# Shaping a minibinder against ribosomal protein L36

A phenylalanine, flanked in sequence by an aspartate and a tyrosine, sat on a helix of our target, ribosomal protein L36 from Cyanobacteriota. Facing it was a helical minibinder of 94 residues. Every structure and binding change here came from computation, and none was measured.

The target sequence: MRRPSQLTRLIWDFYRENHEELQRLQPLAKCKVYRRWGVLHIQCVSQDMADLMAASQKLLREPISQMRLAQKIKISVKNMTVAVFDVKPDTIIA

The starting binder: QSRLARHLIDVFERALPVAVAALPGNPEIRRTYESYESLKRREGALAAADEVAARITELIMQERARGVDPEMVRYLERLFGAYARIFRREREAQ

Computed backbone of the complex, before any changes:
């Protein structure tokens, strides 16, 4: 089992006290997660996993927005883009 | 200290006054915020961020028991709890 990236651990830490949300994001352990030029990349091993991550886009956006880690999140499988969505600051904070 | 850790400390510093403004009925939050710069000077940014994030999280949890504005309090607890866990981990890695 490979170690989760720092970015994956940050996302999980954000939801550590929220069991249901954390459980939905456990598949990130099997994804390659990295940042490049303002984009958070989530490279999934399968289309099914990419679909799960895309369905969880609200859960992914919040920690990335609040920690200002990227401006967009891109979900892919084998270098084929499945979803791209903007990350905007939560209006509650700003 | 890694580039990611420096980034998160910077974002944490911008989040601190938001907690003060959101929870004005708890003067310990303001006092903790006001102590941050002195603590940073004495012990360094990571140590100060670690200690202040932990204290702010404890104070936010006390506000949760009061029941006022539970969505805001849950959000702040999630955010500052994540910072506290992240900074403690970074500090222990040193």
């Amino acid at each position: 089992m490979r170690r989760p990236s720092q970015l994956t651990r940050l996302i999980w830490d954000f939801y550590r006290e929220n069991h249901e949300e954390l459980q939905r994001l456990q598949p990130l352990a099997k994804c390659k997660v990295y940042r490049r030029w303002g984009v958070l990349h989530i490279q999934c091993v399968s289309q099914d996993m990419a679909d799960l991550m895309a369905a969880s886009q609200k859960l992914l956006r919040e920690p990335i927005s609040q920690m200002r880690l990227a401006q967009k999140i891109k979900i892919s499988v084998k270098n084929m883009t499945v979803a791209v969505f903007d990350v905007k600051p939560d209006t509650i904070i700003a | 200290q890694s580039r990611l850790a420096r980034h998160l400390i910077d974002v944490f510093e911008r989040a601190l006054p938001v907690a003060v403004a959101a929870l004005p009925g708890n003067p310990e939050i303001r006092r903790t915020y006001e102590s941050y710069e002195s603590l940073k000077r004495r012990e360094g940014a990571l140590a100060a961020a670690d200690e202040v994030a932990a204290r702010i999280t404890e104070l936010i949890m006390q506000e949760r028991a009061r029941g006022v504005d539970p969505e805001m309090v849950r959000y702040l607890e999630r955010l500052f709890g994540a910072y506290a866990r992240i900074f403690r981990r970074e500090r222990e890695a040193q």

Each variant was compared with the running best, initially this starting binder.

## 1. Glutamate 71 to isoleucine

Binder Glu71, on helix 4, only grazed target Ile92. Following its substitution with isoleucine, the complex showed severely impaired predicted binding. No reliable pose emerged, and so faint a contact did not explain the loss.

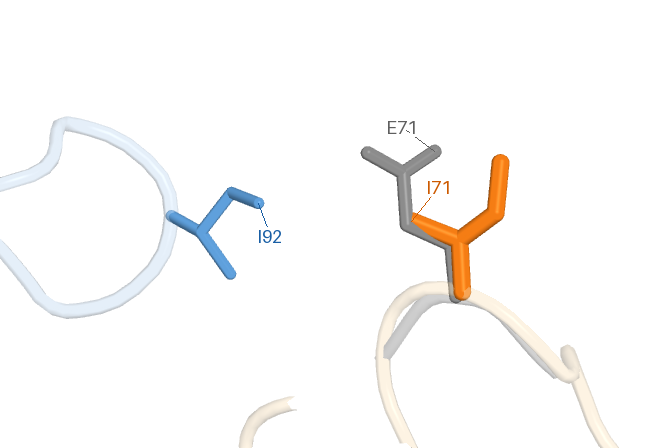
Glutamate 71 to isoleucine, overlaid on the earlier pose, with the old side chain gray, the new one orange and target Ile92 blue. Here and below, any dashes link polar atoms that lie close in one sampled model; the description keeps to bonds found in a majority of the models.

## 2. Valine 11 to alanine

On binder helix 1, Val11 rested against target Met67 and Arg68. Alanine appeared to have little effect on modelled binding. It only brushed those residues, but new contacts elsewhere, including binder Tyr83 against target Met67, may have compensated. Valine stayed.

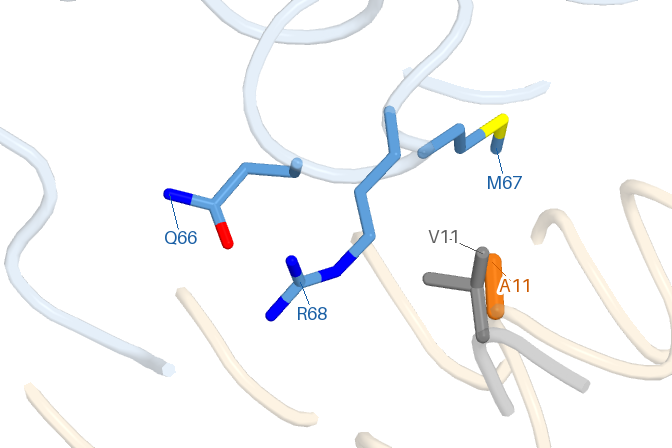
Valine 11 to alanine, beside target Gln66, Met67 and Arg68.

## 3. Tyrosine 83 to lysine

Binder Tyr83, on helix 4, lightly touched target Gln66 and Met67. Lysine was predicted to be a major setback, and the complex had no dependable pose. Perhaps the ring supported the binder's own packing, or a charge was unwelcome beside the methionine.

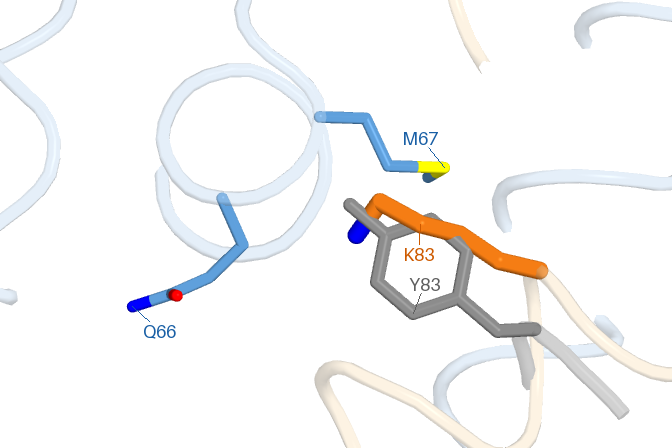
Tyrosine 83 to lysine, with target Gln66 and Met67.

## 4. Valine 18 to alanine

Binder Val18, on helix 1, leaned on Ile93 in a target loop. Following the change to alanine, the complex showed essentially unchanged computed binding. Alanine scarcely reached Ile93, but binder Leu76 now packed there, possibly making up the difference. The substitution was not kept.

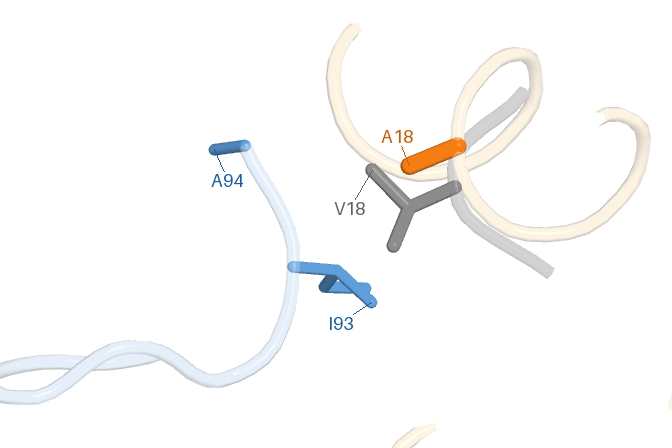
Valine 18 to alanine, near target Ile93 and Ala94.

## 5. Leucine 76 to proline

Binder Leu76, on helix 4, made glancing contact with target Ile93. Proline appeared to leave predicted binding about the same. It settled against Ile93, while binder Met72 lost target Ile92 and binder Tyr75 lost target Gln66. Proline usually strains a helix, but here gains and losses may have balanced. Leucine remained.

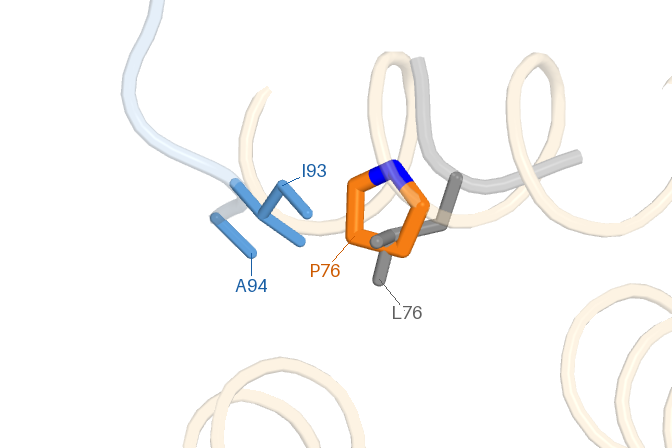
Leucine 76 to proline, near target Ile93 and Ala94.

## 6. Arginine 78 to tyrosine

From helix 4, binder Arg78 lay against target Phe14, our opening phenylalanine, and Tyr15. It also hydrogen-bonded to target Asn18 and formed a salt bridge with target Glu62. Tyrosine was likely a large setback, by the prediction. No credible pose was found, suggesting that a rigid, neutral ring could not replace arginine's flexible stem and charged tip.

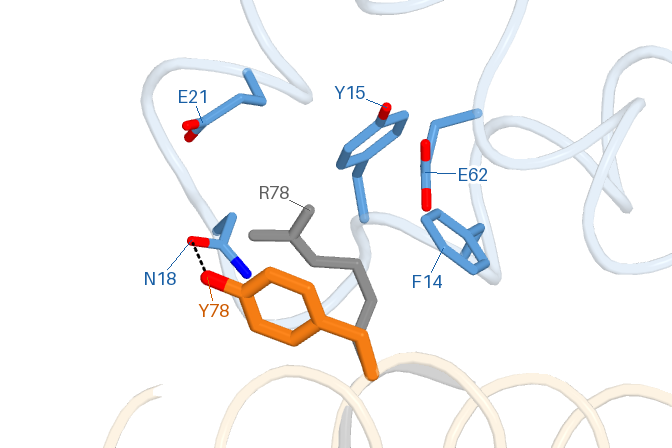
Arginine 78 to tyrosine, among target Phe14, Tyr15, Asn18, Glu21 and Glu62.

## 7. Methionine 61 to arginine

Binder Met61, on helix 3, had no lasting contact with the target. Following its replacement by arginine, the complex showed improved predicted binding. Arg61 formed a salt bridge with Glu17 in a target loop. That pairing probably outweighed the new proximity of binder Glu77 to the same glutamate and the loss of binder Ile86's packing against target Met67. This variant became the running best.

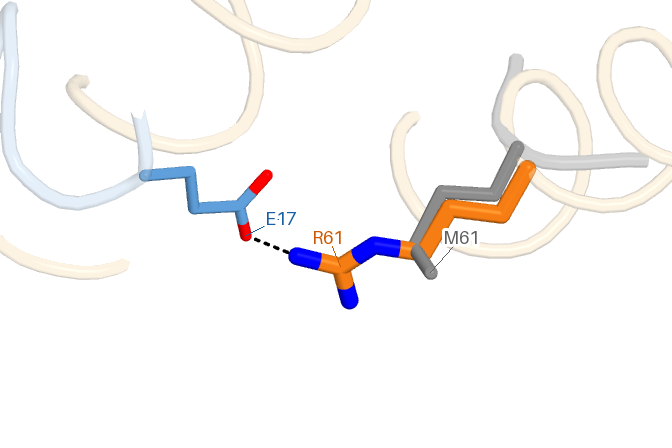
Methionine 61 to arginine, with target Glu17.

## 8. Leucine 8 to lysine

Binder Leu8, on helix 1, nestled against target Leu10 and Met67. Lysine appeared to impair modelled binding drastically. The binder could not be placed with confidence, presumably because burying a charge against these hydrophobic side chains was too costly.

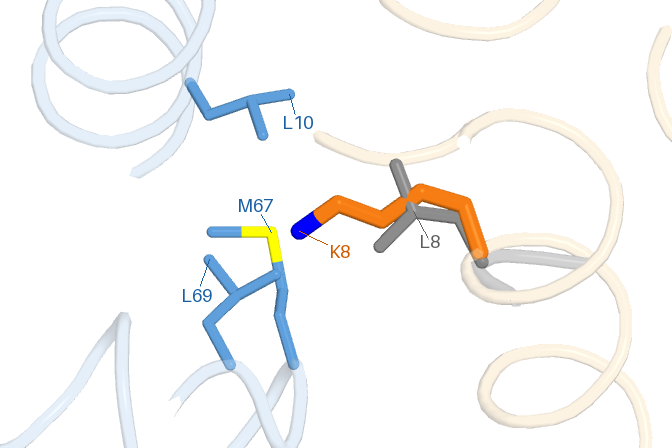
Leucine 8 to lysine, overlaid on the earlier pose, with target Leu10, Met67 and Leu69.

## 9. Valine 18 to tryptophan

Back on helix 1, binder Val18 still touched target Ile93. Tryptophan was a predicted setback. Despite its size, it held no consistent contact with the target. A position that had tolerated alanine apparently could not seat so bulky a ring.

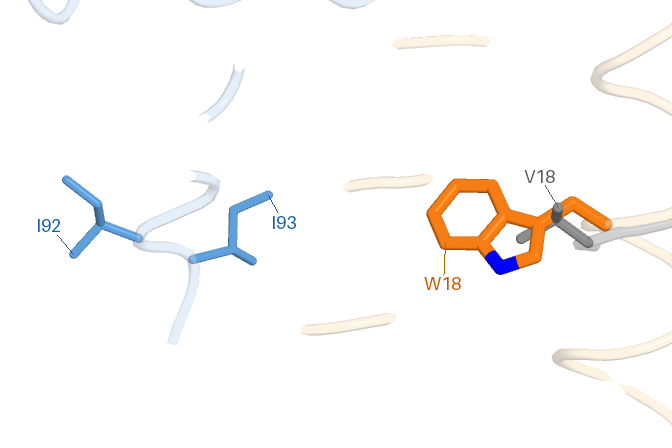
Valine 18 to tryptophan, with target Ile92 and Ile93.

## 10. Histidine 7 to asparagine

Binder His7, on helix 1, hydrogen-bonded to the backbone of target Met67 and Arg68 and lay against Arg68. Following the switch to asparagine, the complex showed impaired computed binding. The binder adopted a different pose, with Asn7 hydrogen-bonding to target Gln23 and touching target Gln26. The shorter side chain may have been unable to secure the original arrangement.

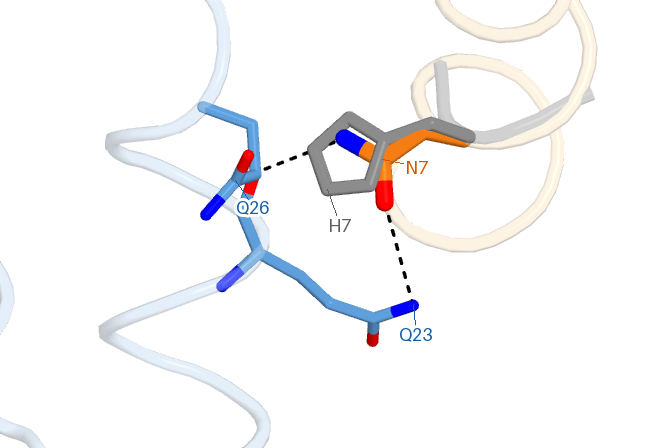
Histidine 7 to asparagine, with the earlier binder overlaid on the variant's pose, beside target Gln23 and Gln26.

## 11. Histidine 7 to glutamate

The same binder histidine, with its bonds to the target backbone, next became glutamate. This appeared to have no real effect on predicted binding. Glu7 formed a salt bridge with Arg35 on a target strand, which plausibly repaid the lost hydrogen bonds. Histidine was retained.

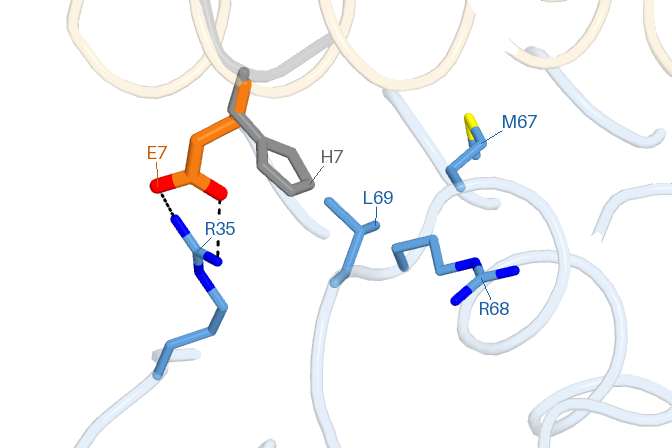
Histidine 7 to glutamate, with target Arg35, Met67, Arg68 and Leu69.

## 12. Methionine 72 to alanine

In the running best, binder Met72 on helix 4 had no stable target contact. Alanine was computed to be a wash. It made no steady contact either, so there was probably little to lose. Methionine stayed.

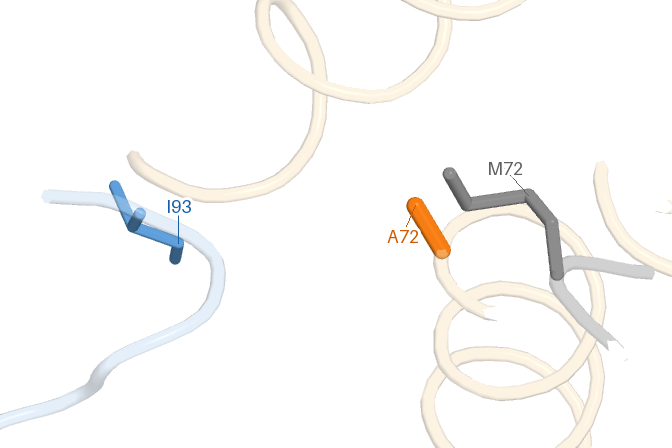
Methionine 72 to alanine, with target Ile93.

## 13. Arginine 85 to glutamate

Binder Arg85, on helix 4, hydrogen-bonded to the backbone of target Asp13 and lay along target Arg16, despite their like charges. Following its substitution with glutamate, the complex showed sharply impaired predicted binding, with no trustworthy pose. Glutamate might have seemed a natural partner for Arg16, but it could not donate that hydrogen bond, and target Asp13 and Glu17 may have repelled it.

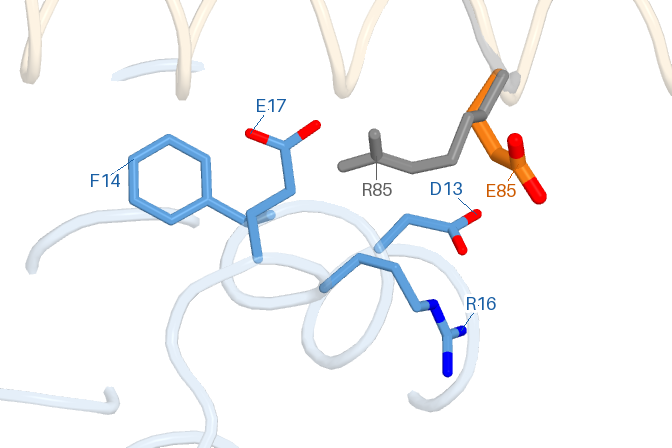
Arginine 85 to glutamate, overlaid on the earlier pose, with target Asp13, Phe14, Arg16 and Glu17.

## 14. Arginine 78 to isoleucine

Binder Arg78 still contacted target Phe14 and Tyr15 and hydrogen-bonded to target Asn18. Isoleucine appeared to impair modelled binding. Only the contact with Phe14 survived. As with tyrosine, hydrophobic packing alone seemed a poor substitute for arginine's reach and polar tip.

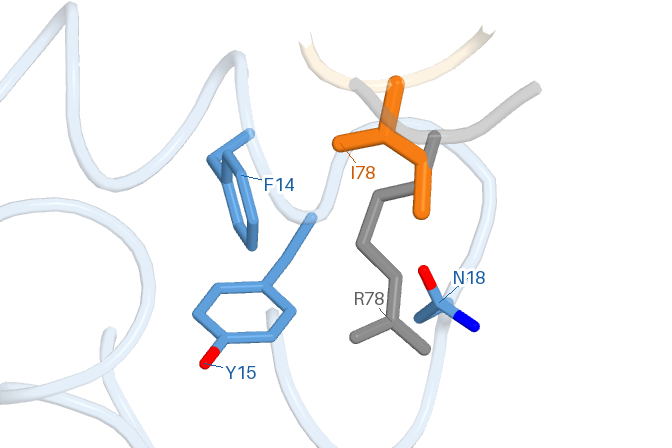
Arginine 78 to isoleucine, beside target Phe14, Tyr15 and Asn18.

## 15. Tyrosine 75 to arginine

Binder Tyr75, on helix 4, hydrogen-bonded to target Glu62 and Gln66 and rested on target Gln66 and Ile93. Arginine was predicted to be a large improvement. It formed salt bridges with target Glu62 and Asp90, while binder Leu79 met target Phe14 and binder Tyr83 met target Met67. A positive charge probably suited these acids better than a hydroxyl, and may have helped the helix settle. This variant, also carrying Arg61, became the running best.

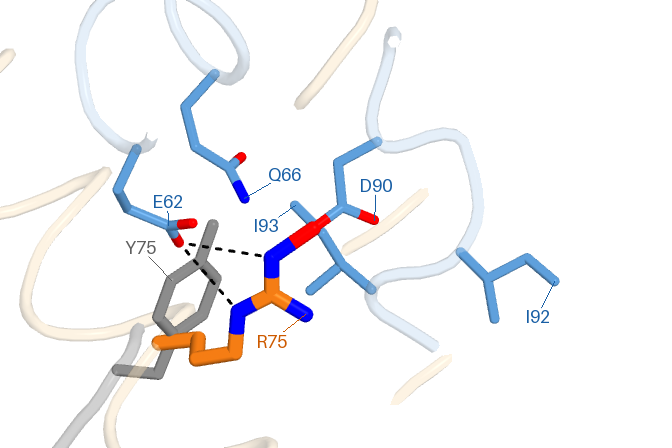
Tyrosine 75 to arginine, among target Glu62, Gln66, Asp90, Ile92 and Ile93.

## 16. Methionine 72 to arginine

Binder Met72 again lacked a steady partner on the target. Following the change to arginine, the complex showed about the same computed binding. Arg72 touched target Ile93, and binder Val18 reached target Ile92. The new charge formed no salt bridge, perhaps explaining why it added little, and it was not carried forward.

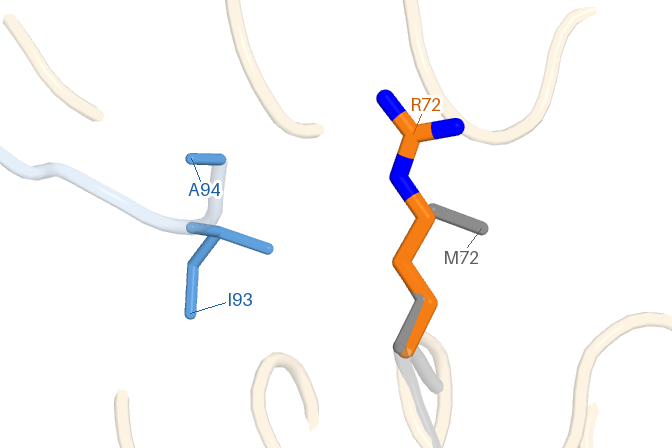
Methionine 72 to arginine, near target Ile93 and Ala94.

## 17. Isoleucine 86 to phenylalanine

Binder Ile86, on helix 4, sat against target Leu10 and Asp13. Phenylalanine appeared to improve predicted binding and was kept. The ring lay on target Leu10, binder Leu4 shifted from that leucine to target Leu7, and binder Arg78 gained a salt bridge with target Glu21. The larger side chain may have covered the hydrophobic patch better, although the surrounding adjustments could also have contributed.

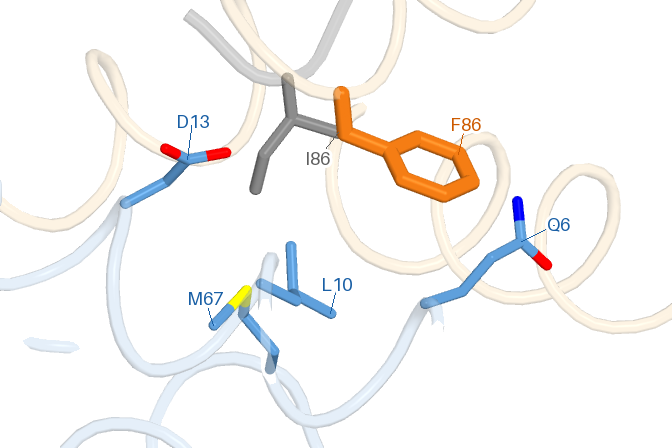
Isoleucine 86 to phenylalanine, with target Gln6, Leu10, Asp13 and Met67.

## What the target wanted

The best design overall combined methionine 61 to arginine, tyrosine 75 to arginine and isoleucine 86 to phenylalanine. Its predicted binding was far better than the starting binder's, and its interface was modelled with confidence.

Its sequence: QSRLARHLIDVFERALPVAVAALPGNPEIRRTYESYESLKRREGALAAADEVAARITELIRQERARGVDPEMVRRLERLFGAYARFFRREREAQ

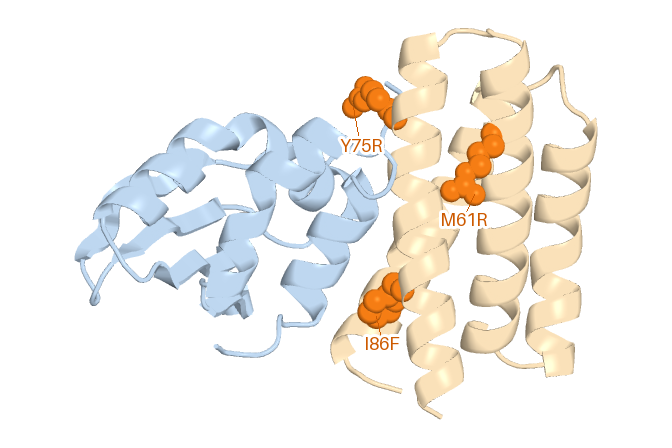
The whole final complex, with the target pale blue, the binder pale orange and the side chains that differ from the start as orange spheres.

The predictions favored a hydrophobic center, built from binder helices 1 and 4, over target Leu10, Phe14 and Met67. That meant leucine at binder position 8, phenylalanine at 86 and tyrosine at 83, with Leu79 packed alongside.

Around that center, they favored arginines facing acidic and polar groups. Binder Arg61 paired with target Glu17, and binder Arg75 with target Glu62. Binder Arg78 reached across the target's aromatic rings to Asn18 and Glu21, while binder Arg85 held the backbone of target Asp13. Binder position 7 accepted histidine or glutamate, each with a polar partner, and positions 11, 18 and 72 each tolerated alanine.

The binder substitutions to avoid, by these predictions, were lysine at 8 or 83, tryptophan at 18, asparagine at 7, glutamate at 85, and tyrosine or isoleucine in place of Arg78.